The target is a DUF4440 domain-containing protein from Nitrosomonas, or possibly one domain of it: MELQGIAEHIKQRELELLQTNWRANPALINDWLSADFEEIGNDGKISQRVDVVNWLLNKDNAIRWSLTDFRIKALTDGLIVAVYFAKKCNDPSSTSKGSIRTSIWQHQGNHWKMVFHQATKRLET

The starting binder is a nanobody, numbered sequentially along its chain: QVKLQESGGGLVQPGGSLRLSCASSVPLFSLRFVGWYRQAPGKQRELVAGIWLSGIKDYADSVKGRFTISRDDAKNTVFLQMNSLTTEDTAVYYCNAFTLRGGEPDDYWGQGTQVTVSS

Predicted starting complex, target first:
Amino acid sequence: MELQGIAEHIKQRELELLQTNWRANPALINDWLSADFEEIGNDGKISQRVDVVNWLLNKDNAIRWSLTDFRIKALTDGLIVAVYFAKKCNDPSSTSKGSIRTSIWQHQGNHWKMVFHQATKRLET
Amino acid sequence: QVKLQESGGGLVQPGGSLRLSCASSVPLFSLRFVGWYRQAPGKQRELVAGIWLSGIKDYADSVKGRFTISRDDAKNTVFLQMNSLTTEDTAVYYCNAFTLRGGEPDDYWGQGTQVTVSS
């Protein structure tokens, strides 16, 4: 891992986003997602912030995620692109081989917030 | 090659203060980011505070209002002022930096300095 310190920090925020029970305090999502956040899913659909918030509020919080080959590029002060491989570790209903993810994080106020996310499904088995 | 040397750790009582120093072997203007991380036994290393060359400062929620990061370019040193310390702040504190080189992703770590908050 080339930028161990900041990459560790961003990876931890990625995992917190995926694994936290946001129903306990939904407003905290604002510390992770920017107001103009959007996402492109594995299916090529563009999801708006509200769709992703609904997903976060309704996800199975027992699912653990593995984020590997996690690397970042600091494009400028306070703006980072992360690229990594993501896979669910403990979902017996999933046959997915995982996906390659790109996230853009921006320091806004007192928090690193995700401003963009894209998943690309791995086709190989 | 960037070398970072921490100092200022030690034993302090709850409510006390410490100031950590991170001396850099290179001018601070050549570093895009300088940060303080900490690791307590059995926990993941976490970013405590960072300062970007532009002056953007980053603080963990658990230390906001109590810790202040600053830099002294003449001394090639970044400081972490830690006030109102609690036992939850006990950890090894590491200085970390990476350079301005575009597309060069290497970072550098100090050896760490122990901070122990106990009565």
């Amino acid at each position: 891992m080339e930028l161990q310190g900041i990459a560790e920090h961003i990876k931890q925020r990625e995992l917190e986003l995926l694994q936290t029970n946001w129903r306990a305090n939904p407003a905290l999502i604002n510390d992770w997602l920017s107001a103009d956040f959007e996402e492109i899913g594995n299916d090529g659909k563009i999801s708006q912030r509200v769709d992703v918030v609904n997903w976060l509020l309704n996800k199975d919080n027992a699912i653990r995620w593995s984020l590997t080959d996690f690397r970042i590029k600091a494009l400028t002060d306070g703006l980072i692109v992360a690229v990594y491989f993501a896979k669910k570790c403990n979902d017996p209903s999933s046959t997915s081989k995982g996906s390659i993810r790109t996230s853009i994080w921006q320091h806004q106020g007192n928090h690193w917030k995700m401003v963009f996310h894209q998943a690309t499904k791995r086709l190989e088995t | 090659q960037v070398k970072l040397q921490e100092s200022g750790g030690g034993l302090v009582q709850p409510g006390g203060s410490l100031r950590l120093s991170c001396a850099s072997s290179v001018p601070l203007f050549s570093l895009r980011f300088v940060g303080w991380y900490r690791q307590a036994p059995g926990k993941q290393r976490e970013l405590v505070a960072g300062i970007w060359l532009s002056g953007i400062k980053d603080y963990a929620d658990s230390v906001k209002g109590r810790f202040t990061i600053s830099r002294d370019d003449a001394k090639n040193t970044v400081f972490l002022q830690m006030n109102s310390l609690t036992t939850e702040d006990t950890a090894v504190y590491y200085c970390n930096a990476f350079t301005l080189r575009g597309g060069e992703p290497d970072d550098y770590w100090g050896q760490g300095t122990q901070v122990t908050v106990s009565s």

The site on the target spans a helix bearing Gln4, Gly5, Ile6, Glu8 and His9, strand residues Ala74, His107 and Trp112, and a loop containing Asp77. Nothing here is measured in a lab: every structure and every effect is a computed prediction.

Problem: The binder's Lys57, in CDR2, only grazes target His107. Would aspartate in its place disrupt binding?

Solution: Yes, severe disruption is predicted, with no reliable pose. So faint a contact does not explain this, though a negative charge may be unwelcome on a loop that binds the target's acidic Asp77.

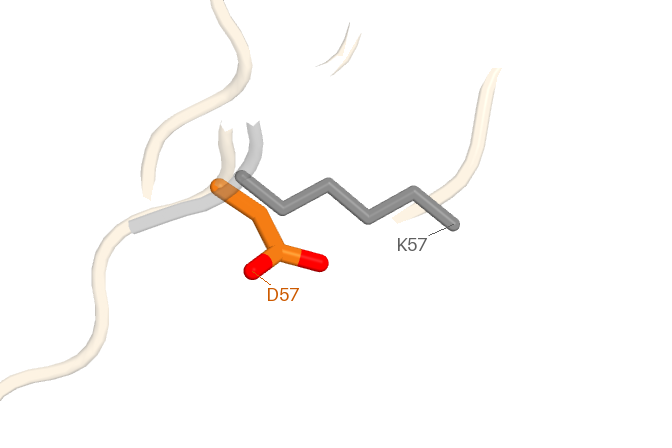
Aspartate in place of Lys57, with the old side chain gray and the new orange; target residues, blue in these close-ups, are too distant to appear. Only one of the repeated predictions is pictured each time, with dashes for its possible hydrogen bonds; the text goes by what most predictions agree on, which may be fewer bonds.

Problem: Pro105, in the binder's CDR3, has no lasting contact with the target. Is binding worse with arginine in its place?

Solution: Yes, it is predicted to be far worse, and no convincing pose emerges. The contacts offer no explanation, but a long side chain may be hard to accommodate here.

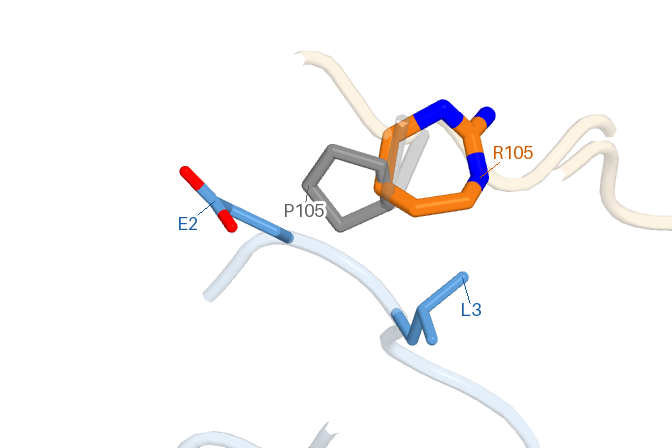
Arginine in place of Pro105, overlaid on the earlier pose, with target Glu2 and Leu3.

Problem: In CDR2, Ser54 nestles against target Asp77 and hydrogen-bonds to it through side chain and backbone. In CDR3, Phe98 rests on target Ile6 and Ala74. Will a candidate with glutamate in place of Ser54 and valine in place of Phe98 keep, gain or lose binding?

Solution: It is likely to lose a great deal, and its placement is uncertain. Glutamate may repel target Asp77, and valine may be too short to cover the hydrophobic patch. Either or both could be responsible.

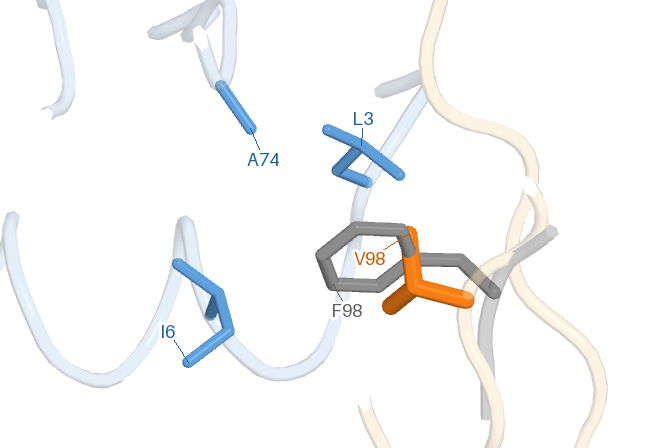
Valine in place of Phe98, overlaid on the earlier pose, with target Leu3, Ile6 and Ala74.

Problem: The next candidate has arginine in place of Lys57, which grazes target His107, and serine in place of CDR3's Glu104, which has no regular contact. Does it retain, exceed or fall short of the binding of the best design so far?

Solution: It is predicted to exceed it, and both mutations carry forward. Arg57 still grazes target His107, while Ser104 brushes target Gln4, Ile72 and Lys73. The binder's Gly103 gains a backbone-to-backbone hydrogen bond with target Ala74, which Phe98 stops touching, and Pro105 settles on target Ile72. A small, neutral residue may let CDR3 lie closer, but neither mutation can be credited separately.

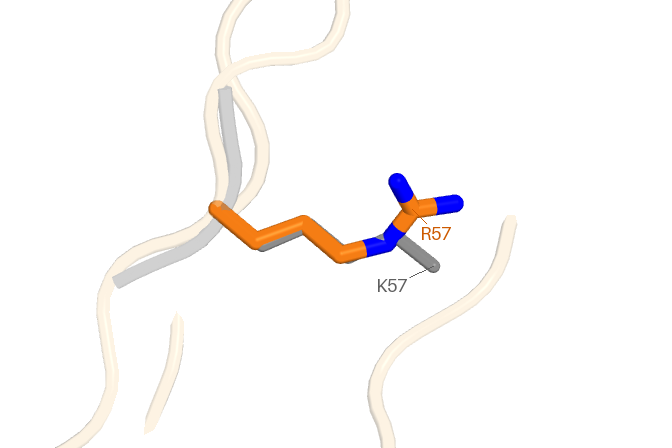
Arginine in place of Lys57, with no target residue near enough to draw.

Problem: Leu53, in CDR2, hydrogen-bonds to target Asp77 through its backbone. Would asparagine in its place disrupt binding?

Solution: Yes, the predicted loss is large, leaving no dependable pose. Asparagine could make the same backbone bond, so the cause may lie in how leucine shapes the loop.

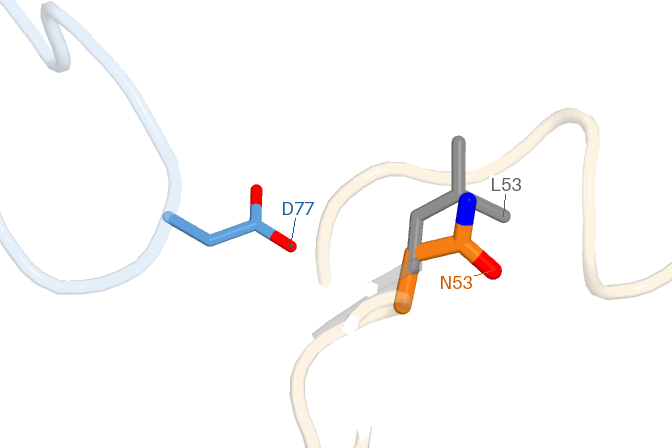
Asparagine in place of Leu53, with target Asp77.

Problem: CDR1's Phe33 lies against target Ile6, and CDR2's Trp52 against target Asp77 and Trp112. Is binding worse with tyrosine in place of Phe33 and phenylalanine in place of Trp52?

Solution: Yes, far worse in the prediction. The binder shifts and neither new ring holds a contact. Tyr37 loses its hydrogen bond to target Gly5, while Leu53 and Ile56 let go of target Asp77. An added hydroxyl beside a hydrophobic residue, a smaller ring, or both may spoil the fit.

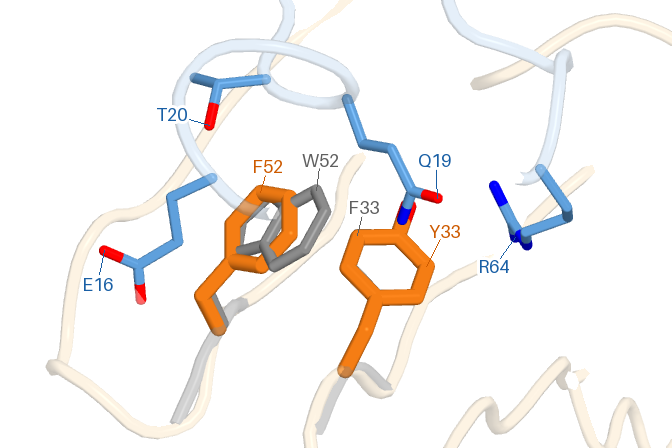
Tyrosine in place of Phe33 and phenylalanine in place of Trp52, the old binder overlaid on the new pose, with target Glu16, Gln19, Thr20 and Arg64.

Problem: Trp52 rests on target Asp77 and Trp112, and Phe98 on target Ile6. With histidine in place of Trp52 and leucine in place of Phe98, should we expect binding to be kept, gained or lost?

Solution: A heavy loss is expected, without a credible pose. Both side chains shrink, probably leaving gaps, though their effects cannot be separated.

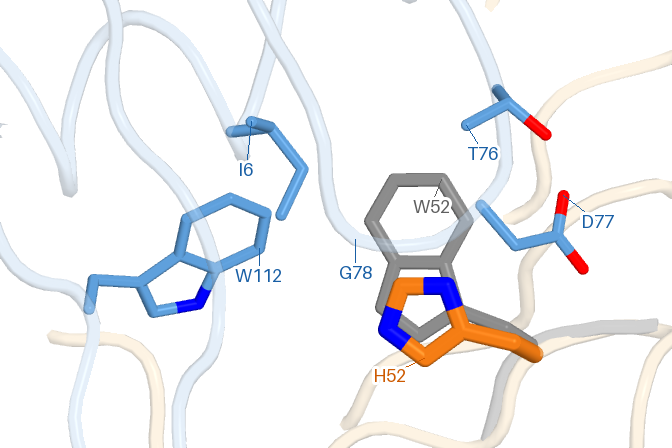
Histidine in place of Trp52, overlaid on the earlier pose, with target Ile6, Asp77 and Trp112.

Problem: CDR1's Arg32 forms a salt bridge with target Asp77, and CDR2's Ile56 leans on target Asp77 and His107. Determine how lysine in place of Arg32, with glutamate in place of Ile56, compares with the best design so far.

Solution: Predicted binding falls far short, and the pose is unresolved. Lysine keeps the charge but lacks arginine's forked tip, while glutamate puts one acid beside another. Either could do the damage.

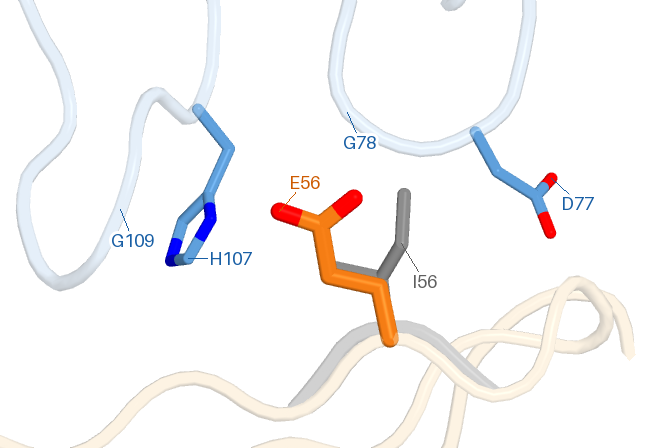
Glutamate in place of Ile56, overlaid on the earlier pose, with target Asp77, Gly78 and His107.

Problem: Would phenylalanine in place of Trp52, on its own, disrupt binding? The tryptophan touches target Asp77 and Trp112.

Solution: Yes, this mutation alone causes a large predicted loss, with no trustworthy pose. Aromatic character seems insufficient: spanning these target residues probably takes tryptophan's broad double ring.

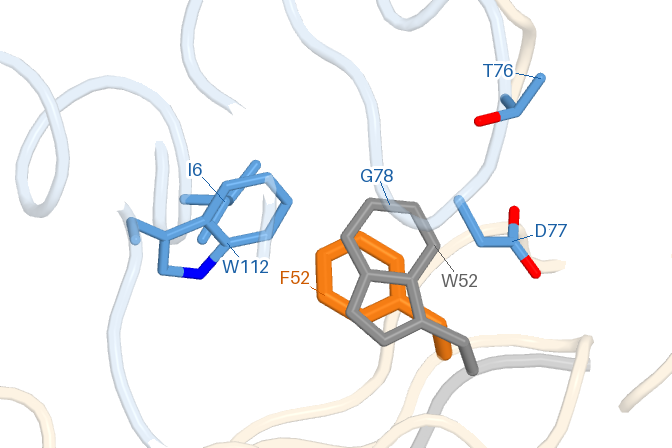
Phenylalanine in place of Trp52, with target Ile6, Asp77 and Trp112.

Problem: Pro105 now rests on target Gln4 and Ile72, with a backbone hydrogen bond to that glutamine. Is binding worse with leucine in its place?

Solution: Yes, it is predicted to be worse. Leu105 merely skims target Met1 and Glu2, and Gly103 loses its bond to target Ala74. New hydrogen bonds from the binder's Arg32 to target Ala74 and Arg45 to target Gln12 do not compensate, nor does Phe98 returning to target Ala74. Like arginine, leucine may be too bulky here.

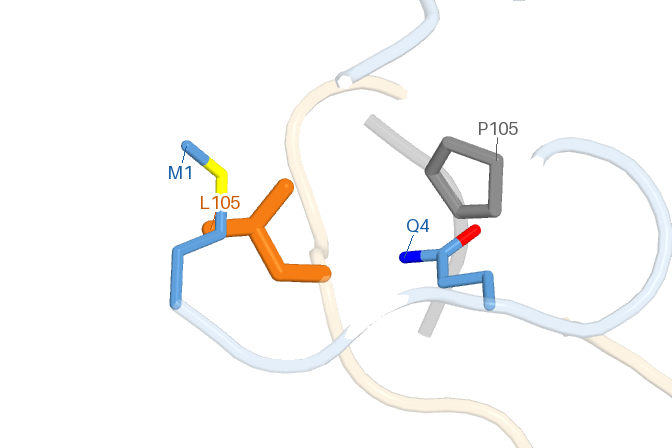
Leucine in place of Pro105, the old binder overlaid on the new pose, with target Met1 and Gln4.

Problem: With serine in place of Pro105, which contacts target Gln4 and Ile72, is the binder expected to keep, gain or lose binding?

Solution: It is likely to gain, and Ser105 joins the best design so far. The serine only brushes target Glu2, and Gly103 again loses its bond to target Ala74. However, Phe98 now also covers target Leu3 and Ala74, and the binder's Asp107 adds a hydrogen bond to the backbone of target Gln4. A small, flexible residue may help by letting its neighbors settle.

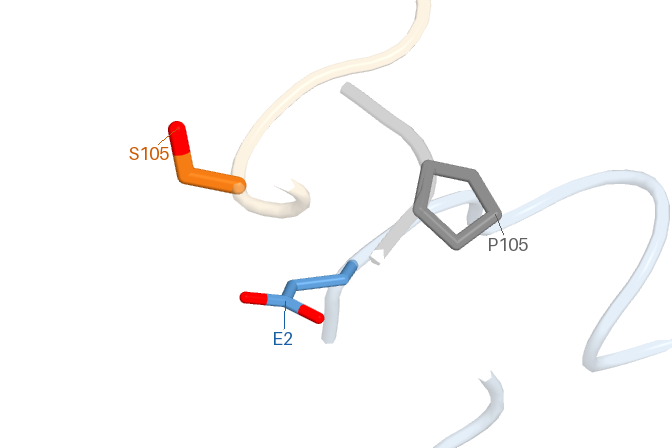
Serine in place of Pro105, the old binder overlaid on the new pose, with target Glu2.

Problem: Asp58, in CDR2, hydrogen-bonds to target His107 and Trp112 and sits against the latter. Does methionine in its place retain, exceed or fall short of the binding of the best design so far?

Solution: It falls short in the prediction. Met58 lies against target Ile6, His9 and Trp112, and the pose shifts. The binder's Leu47 and Trp52 gain packing on the target helix, but Tyr37 loses its hydrogen bonds there, and Arg45 its salt bridge with target Glu8. Extra hydrophobic contact apparently cannot replace the polar bonds that align the binder.

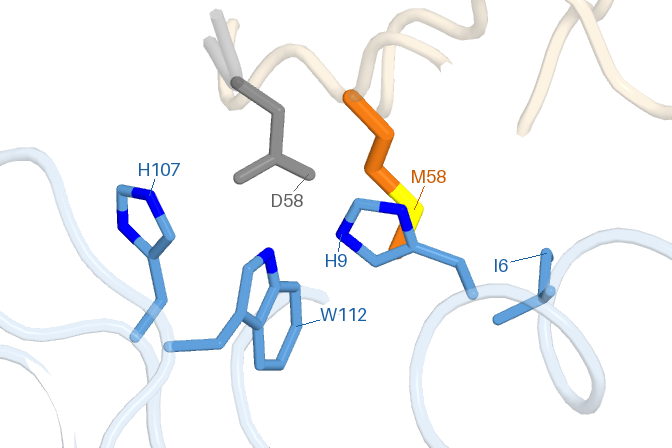
Methionine in place of Asp58, with target Ile6, His9, His107 and Trp112.

Problem: Arg32 pairs with target Asp77, while Ser104 lightly touches target Glu2. Would isoleucine in place of Arg32, with valine in place of Ser104, disrupt binding?

Solution: Yes, badly, according to the prediction, and no firm pose remains. Isoleucine cannot form the salt bridge, a plausible cause, though valine may contribute.

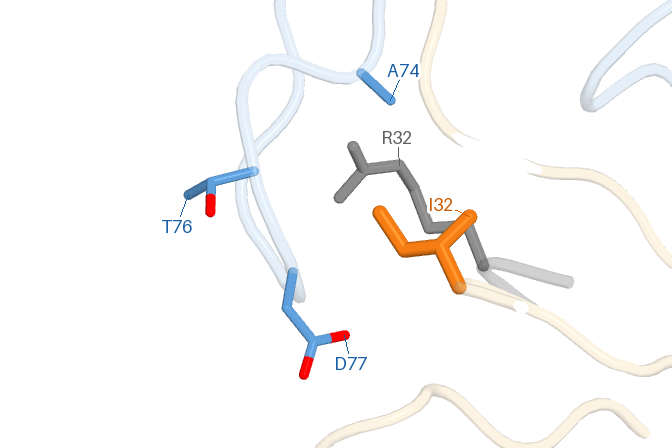
Isoleucine in place of Arg32, with target Ala74, Thr76 and Asp77.

Problem: The binder's Asp107, in CDR3, lies against target Leu3 and Gln4 and hydrogen-bonds to the backbone of target Gln4 and Gly5. Is binding worse with threonine in its place?

Solution: Yes, the binder is predicted to fare far worse, with no clear pose. Aspartate probably caps the exposed backbone NH groups at the start of the target helix, a job that shorter, uncharged threonine may do poorly.

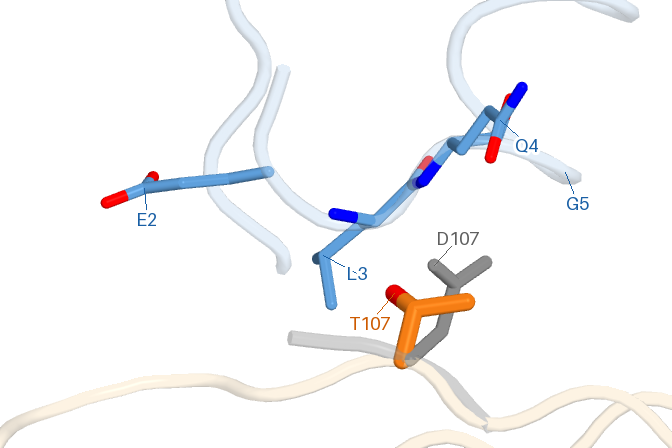
Threonine in place of Asp107, overlaid on the earlier pose, with target Leu3, Gln4 and Gly5.

Problem: Arg32 makes the salt bridge to target Asp77. With histidine in its place, is binding likely to be kept, gained or lost?

Solution: A large loss is likely, and the binder finds no settled position. Histidine is shorter and mostly uncharged, suggesting that arginine's reach and charge matter.

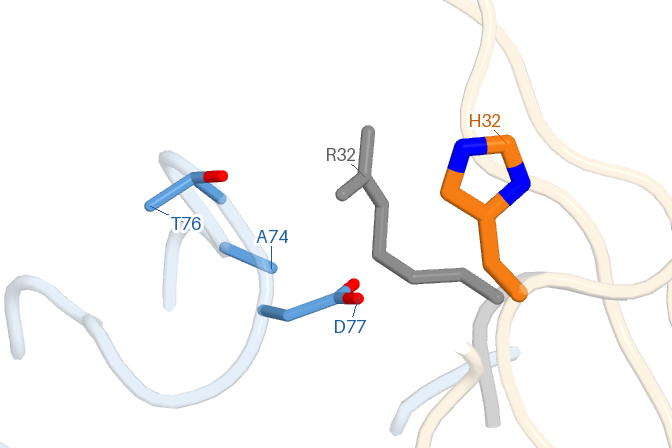
Histidine in place of Arg32, with target Ala74, Thr76 and Asp77.

The best design overall carries Arg57, Ser104 and Ser105: QVKLQESGGGLVQPGGSLRLSCASSVPLFSLRFVGWYRQAPGKQRELVAGIWLSGIRDYADSVKGRFTISRDDAKNTVFLQMNSLTTEDTAVYYCNAFTLRGGSSDDYWGQGTQVTVSS

It is predicted to bind far better than the starting nanobody, with moderate confidence in the modelled interface.

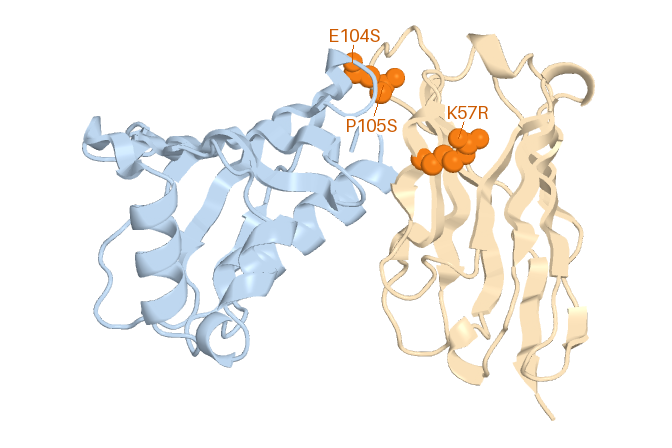
The final complex, with the target pale blue, the binder pale orange and the mutated side chains as orange spheres.

The predictions favor surrounding target Asp77 with Arg32 for a salt bridge, Trp52 for broad packing and Leu53 in the loop, while Ser54 and Ile56, mutated only in paired changes, add close contact. They favor aspartate at binder position 58 to hydrogen-bond with target His107 and Trp112, and at binder position 107 to meet the start of the helix. The binder's Phe33 and Phe98 cover target Ile6, and framework Tyr37 and Arg45 hold the helix, though none is tested alone. Small residues suit the CDR3 stretch at 104 and 105, most clearly at 105. The predictions argue against bulk at 105, smaller rings at 52, new acids in CDR2, and trading polar anchors for hydrophobic contact.